# Fitting a nanobody to a loop of a HEPN domain

The surface this nanobody covered was a short, mostly hydrophobic loop and the helices around it, on a HEPN domain-containing protein from Thermococcus. All structures and binding changes described here were computed rather than measured.

Target sequence: MEKELAEKVSAYITRAEHYAGEKRFQMAHGAYMDALYAIGAYLIYRDMGILLPADQLVGVLRSRYPEVYDIIARYAGATHVDEATITALREDVERLRGMMTLPSPEG

Starting nanobody: QLQLVESGGGLVQAGGSMRLSCAASGSIEGYSMGWHRQAPGKQRELVAAILDDRTYYDDSVKGRFTISRDNTKNTVYLQMNSLKVEDTAVYYCARWDVLEGYKDYWGQGTQVTVSS

Predicted starting complex, target first:
Amino acid sequence: MEKELAEKVSAYITRAEHYAGEKRFQMAHGAYMDALYAIGAYLIYRDMGILLPADQLVGVLRSRYPEVYDIIARYAGATHVDEATITALREDVERLRGMMTLPSPEG
Amino acid sequence: QLQLVESGGGLVQAGGSMRLSCAASGSIEGYSMGWHRQAPGKQRELVAAILDDRTYYDDSVKGRFTISRDNTKNTVYLQMNSLKVEDTAVYYCARWDVLEGYKDYWGQGTQVTVSS
Repeated sequence: MEKELAEKVSAYITRAEHYAGEKRFQMAHGAYMDALYAIGAYLIYRDMGILLPADQLVGVLRSRYPEVYDIIARYAGATHVDEATITALREDVERLRGMMTLPSPEG
Repeated sequence: QLQLVESGGGLVQAGGSMRLSCAASGSIEGYSMGWHRQAPGKQRELVAAILDDRTYYDDSVKGRFTISRDNTKNTVYLQMNSLKVEDTAVYYCARWDVLEGYKDYWGQGTQVTVSS
């Protein structure tokens, strides 16, 4: 499951980059949001060994991985998605992707 | 489209047991499956989840409820023991496809009523 989730993160980022290159920013936003949920699911699966529904996942992320929660929350309500938004979102997604190579926090 | 049909609900006395079944119209193997419940006037909440051999339980049901699956029958079960009045709710079977962007499938629900 960890490998499959990591492959999905990469696939969603590639898809988002493709949409952004075509200036399809709403589609890029959707693909990056899918990547964020996959990163969150990866981290929680590594900790707990199960896949949670999206609303339960977000609840657990708020306490265990608050940086991931904050980024999901920041972009979930985006109503007008332009190039500047996608540039910022890409940078945040790549930074959070780096957390998948770090050890789990104690607890 | 995947269809989920719950059965096994009804009236039970507090302290009693009940088993819910969820029949799927397609394969459940390799998918995250679970049970949610919604009590009158409350939000729907996750009760139990299963993926392969791994399980999750809400704290309110740990030690009392057991989720299981039979992949050959495409069926998920919820064994509920030591039932409390607070367990009274409509119970929904669900499948959520995490690897496909969280596409969710829901049953229509089965009523469980626990009387004191």

Residues are numbered sequentially along each chain, without an antibody numbering scheme. The target's loop ran from G49 to P53. The binder's CDR2 lay along its first part, while CDR3 covered the rest and reached the N-terminal helix. Each mutant made two substitutions in the best design so far, initially the starting nanobody.

## CDR3 over the central loop

With V98M and Y102F in place, the binder was predicted to fall far short of the starting design. Binder V98 had rested on target L51, while Y102 had lain against target Y37, P53 and A54 and hydrogen-bonded to the L52 backbone. The mutant lengthened one side chain and took the hydroxyl off the other, but gave no reliable pose to show which mattered.

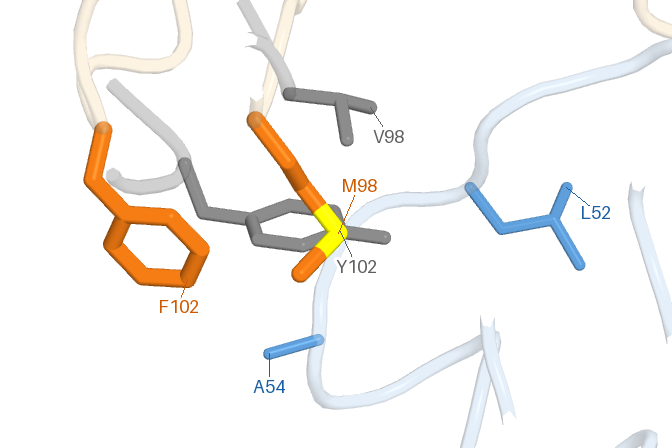
V98M and Y102F near target L52 and A54, with the old binder laid onto the new pose; old side chains are gray, new ones orange and target residues blue. Throughout, dashed lines are the polar contacts of just the one model drawn; the text counts only contacts that most of the models share.

The next mutant modeled, W96R with V98P, appeared to impair binding severely. Binder W96 had covered target L52 and P53 and hydrogen-bonded to the L51 backbone. No dependable pose emerged, but arginine may have been a poor match for this greasy patch, and proline may have distorted CDR3.

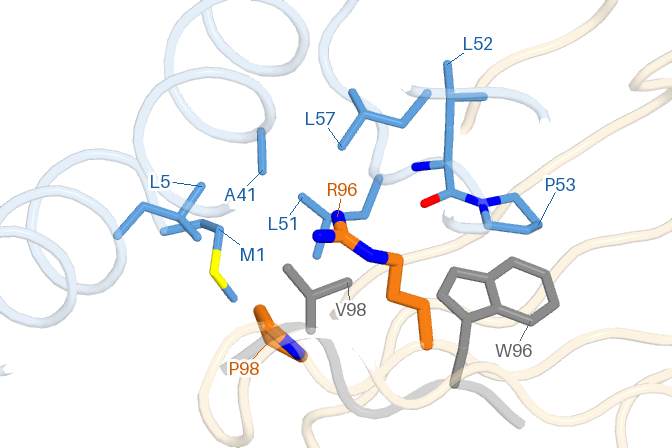
W96R and V98P near target L51, L52 and P53.

## CDR2 and the tip of CDR3

Here L51K and G101V sharply lowered predicted binding. Binder L51 had nestled against target Y45 and L51, and the backbone of binder G101 had hydrogen-bonded to target Y12. The new arrangement was uncertain; losing either leucine's fit or glycine's flexibility could have been responsible.

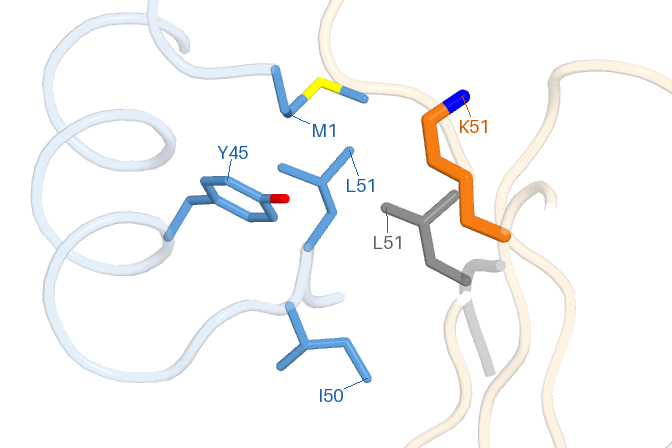
L51K near target M1, Y45, I50 and L51.

L51K with Y56F was predicted to weaken binding greatly. Binder Y56 had leaned on target M48, I50 and L52, and phenylalanine preserved its ring. That made the recurring lysine the likelier culprit, though no trustworthy pose supported the inference.

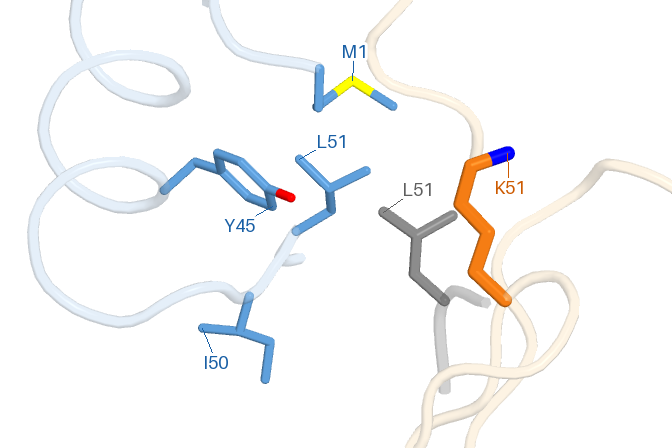
L51K beside target Y45, I50 and L51.

In the V98Y and L99F mutant, modeled recognition of the target was far poorer than in the best design so far. Binder L99 had fitted against target M1, E4, L5 and K8, its backbone hydrogen-bonded to K8. Aromatic rings may have been the wrong shape there or at binder position 98, but their contacts could not be established.

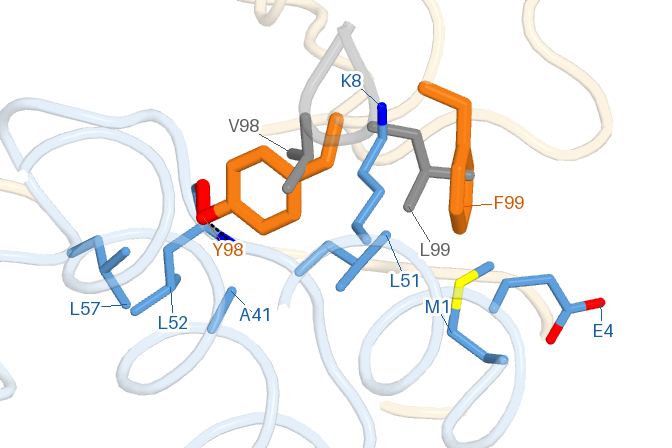
V98Y and L99F near target M1, E4, K8 and L51.

The L51D and E100D mutant was dropped, with much weaker computed binding. Binder E100 had only grazed target K8 and Y12, and its replacement kept the charge. The pose was unresolved, but trading leucine for aspartate beside target Y45 and L51 seemed the more disruptive change.

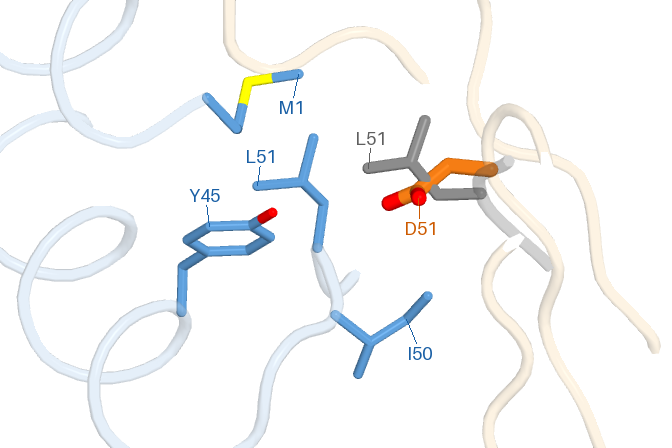
L51D near target M1, Y45, I50 and L51.

## CDR3 against the helices

With L99W and Y102V in place, the binder was predicted to underperform the best design so far by a wide margin. It had a bulky ring where leucine had met the target's N-terminal helix, and no ring where tyrosine had met target Y37 and P53. Either could have spoiled the fit, and no convincing pose remained.

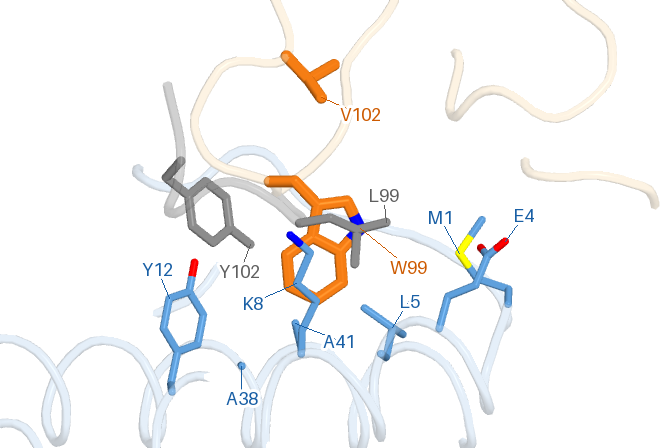
L99W and Y102V near target L5, K8, Y12 and A41.

Modeled next, L99F with Y102G appeared to damage binding heavily. Glycine removed the whole side chain that had reached target Y37, P53 and A54, while phenylalanine again replaced the leucine beside target L5. The binder could not be placed reliably, and the two effects could not be separated.

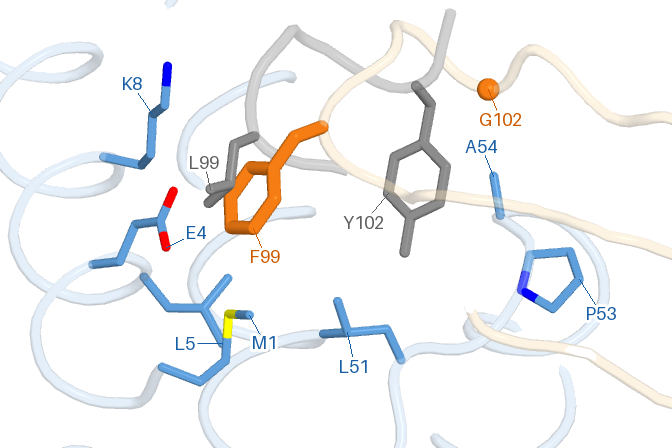
L99F and Y102G near target L5, K8, P53 and A54.

Here Y102F and D104E sharply raised predicted binding, and both were carried forward. Binder F102 gave up the hydrogen bond to target L52, kept Y37, P53 and A54, and added L57, suggesting that this hydrophobic site suited a wholly nonpolar ring. Neither D104 nor E104 of the binder made steady contact, though an indirect contribution remained possible. Since the first mutant also contained Y102F, V98M now looked the likelier cause of that loss.

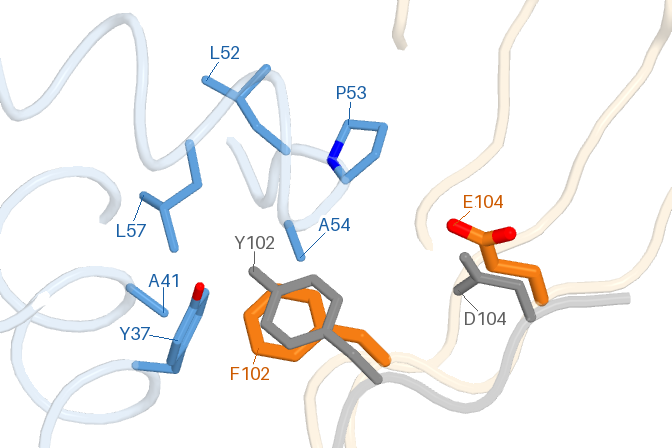
Y102F and D104E with target Y37, L52, P53, A54 and L57.

L99I with F102D was predicted to bind far more weakly than this new best design. Aspartate put a charge where the ring had met target Y37 and L57, and isoleucine reshaped the side chain facing the N-terminal helix. Losing the ring was a plausible cause, although the new contacts were uncertain.

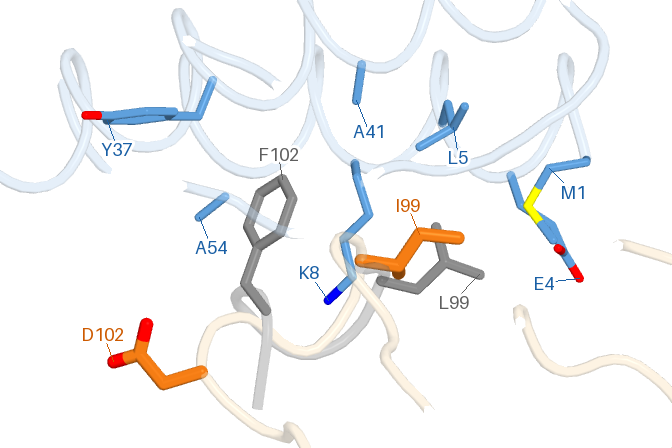
L99I and F102D near target L5, K8, Y37 and A54.

## Around target I50 and L51

In the A49L and I50Y mutant, modeled recognition was far poorer than in the best design so far. Both original binder residues had only brushed target I50. Larger side chains may have crowded the interface or disturbed CDR2 itself, but there was no credible pose to inspect.

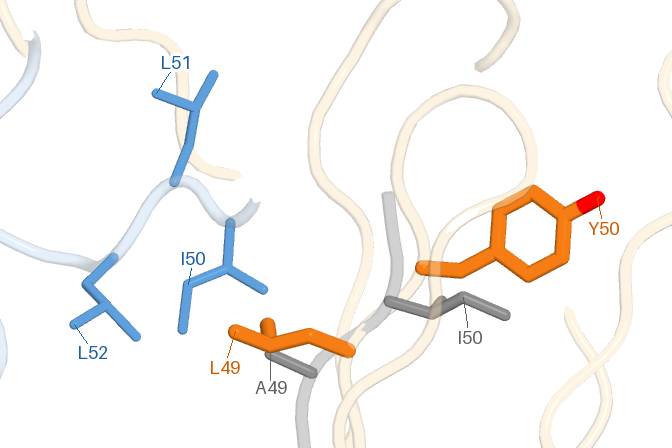
A49L and I50Y near target I50, L51 and L52.

The S32Y and L51Q mutant was set aside, as it was expected to bind much worse. In CDR1, binder S32 had hydrogen-bonded to the backbone of target L51, while the binder's own L51 had touched target Y45, I50 and L51. The mutant's placement was unclear, and either close fit may have been lost.

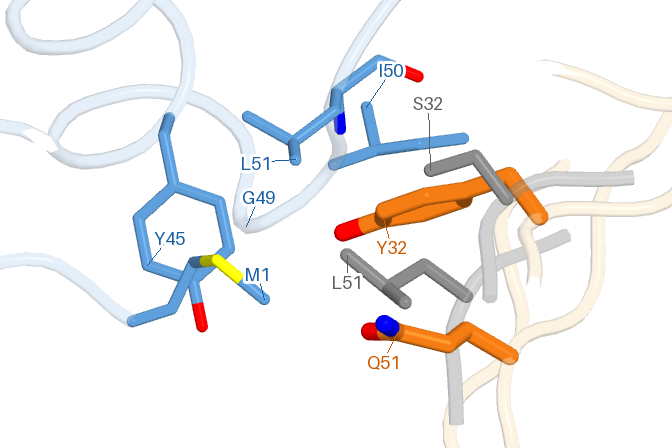
S32Y and L51Q near target Y45, G49, I50 and L51.

With V98I and G101Y in place, predicted binding fell far below that of the best design so far. Binder V98 had sat against target L51, and G101 had lightly touched target Y12. Both positions grew, perhaps upsetting the shape of CDR3, and no reliable pose resulted.

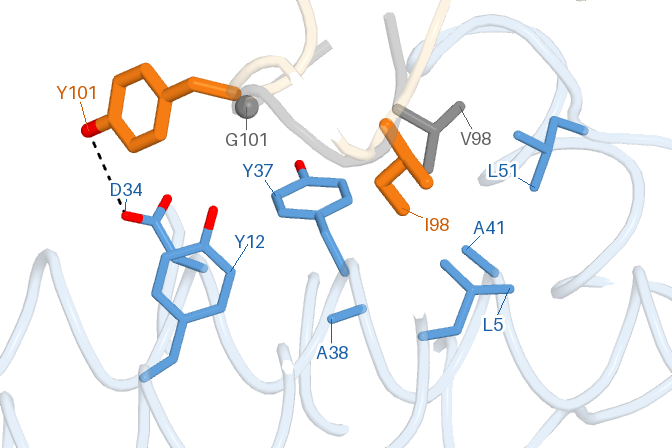
V98I and G101Y near target Y12, D34, Y37 and L51.

## CDR2 along the loop's edge

The next pair modeled, S32L and R54N, appeared to impair binding severely. Leucine could not supply serine's hydrogen bond to the target L51 backbone, and asparagine shortened and neutralized the side chain that had lain against target G49. With the pose in doubt, neither could be singled out.

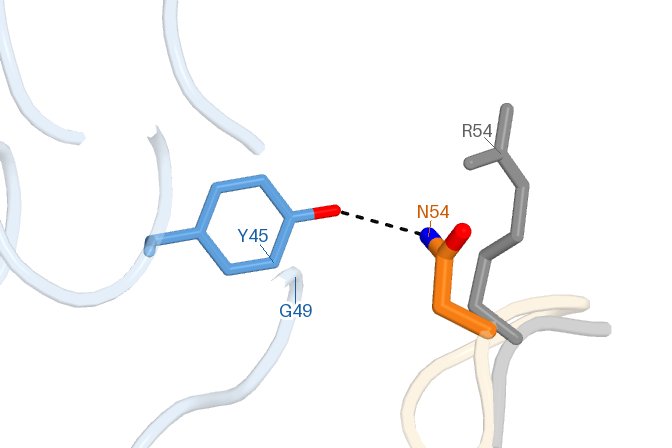
R54N near target Y45 and G49, with the old binder laid onto the new pose.

Here Y56P and L99V steeply lowered computed binding. Binder Y56 had covered target M48, I50 and L52 and, in this design, hydrogen-bonded to target Q56. Proline may have disrupted the binder's strand, and valine may have fitted poorly against the target's N-terminal helix, but the new geometry was unresolved.

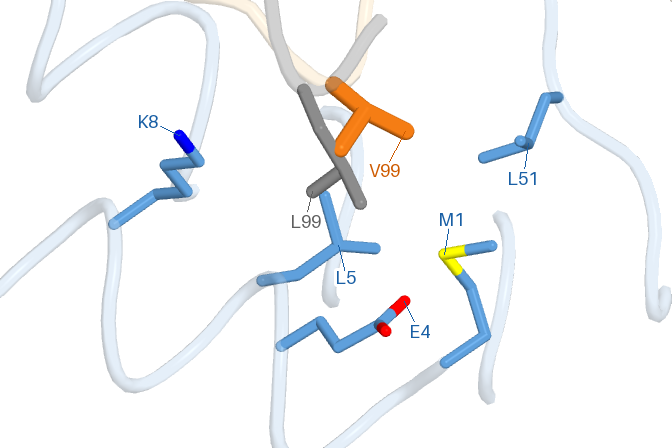
L99V near target M1, E4, L5 and K8.

R54K with Y56M was predicted to strengthen binding, and both substitutions joined the best design so far. Binder K54 kept the positive charge and the contact with target G49. M56 stayed on target I50 and L52 but lost M48 and the hydrogen bond to Q56. The contacts alone did not explain the gain; flexible methionine may have settled more comfortably on the hydrophobic loop.

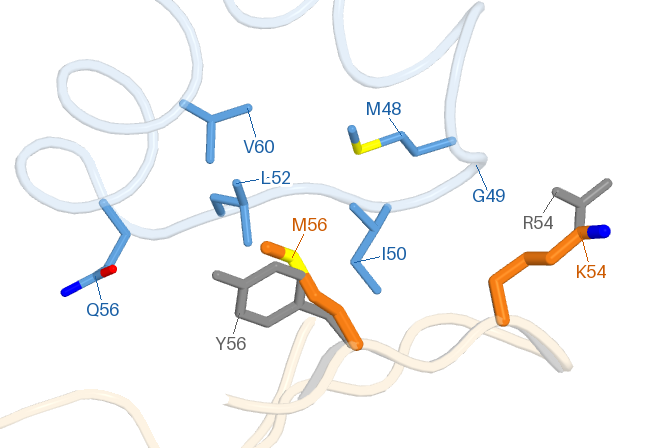
R54K and Y56M near target M48, G49, I50, L52 and Q56.

## The loop's backbone and its neighbors

In the K54I and W96Y mutant, modeled recognition was poorer than in the best design so far. Binder I54 still met target G49, but Y96 retained only P53, losing tryptophan's contacts with target L51 and L52 and its hydrogen bond to the loop's backbone. Binder S32 now rested on target L51, and binder E104 came close to the like-charged target D55. The reduced hold on the loop probably mattered, and repulsion may have added to it.

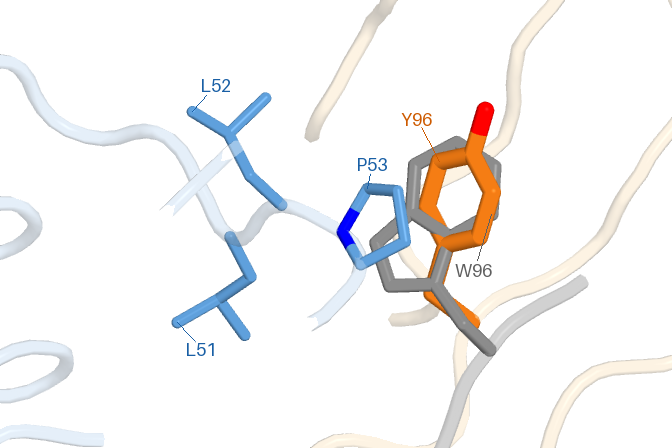
W96Y near target L51, L52 and P53.

The S32F and L51F mutant was dropped, with far weaker predicted binding and no dependable pose. Binder S32 had skimmed target L51, and binder L51 had lain against target Y45, I50 and L51. Both replacements were hydrophobic, which suggested that size and shape also mattered in this corner.

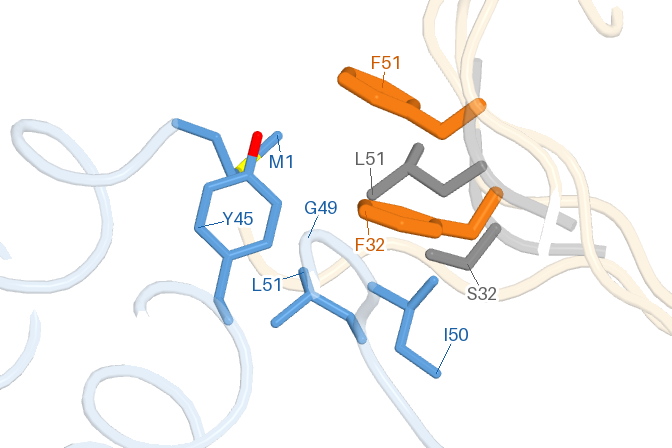
S32F and L51F near target Y45, G49, I50 and L51.

With G101M and E104M in place, the binder was predicted to underperform the best design so far. Binder M101 pressed against target Y12 and D34, where glycine had only grazed Y12, and M104 firmed up a faint contact with target P53. The added contacts did not explain the loss, though CDR3 may have depended on glycine's flexibility.

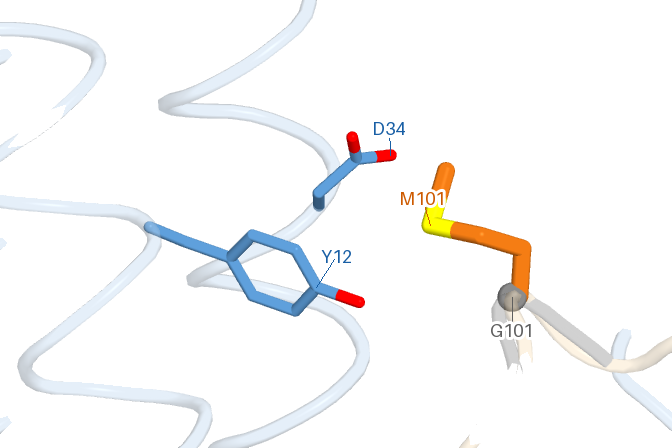
G101M near target Y12 and D34.

## The whole interface

The best design overall carried R54K, Y56M, Y102F and D104E, and was predicted to bind far better than the start, with a confidently modeled interface.

Final sequence: QLQLVESGGGLVQAGGSMRLSCAASGSIEGYSMGWHRQAPGKQRELVAAILDDKTMYDDSVKGRFTISRDNTKNTVYLQMNSLKVEDTAVYYCARWDVLEGFKEYWGQGTQVTVSS

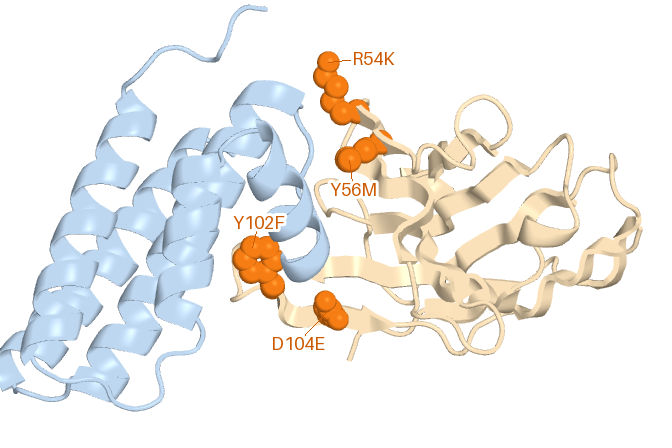
The final complex, with the target pale blue, the binder pale orange and the side chains that differ from the start as orange spheres.

The predictions favored a closely fitted, mostly nonpolar cover for the target's loop. In CDR3, that meant tryptophan at 96 to span the loop and hydrogen-bond to its backbone, valine at 98 on target L51, leucine at 99 on the N-terminal helix, and phenylalanine at 102 among target Y37, P53, A54 and L57. In CDR2, it meant leucine at 51, with lysine at 54 and methionine at 56 along the loop's edge.

They disfavored mutants that put charge at binder positions 51, 96 or 102, enlarged S32, A49 or G101, introduced proline at 56 or 98, or reshaped L51, V98 or L99, even with other hydrophobic residues. Because substitutions came in pairs, each single-position preference remained an inference. Overall, the predictions favored matching this target's shape over adding bulk.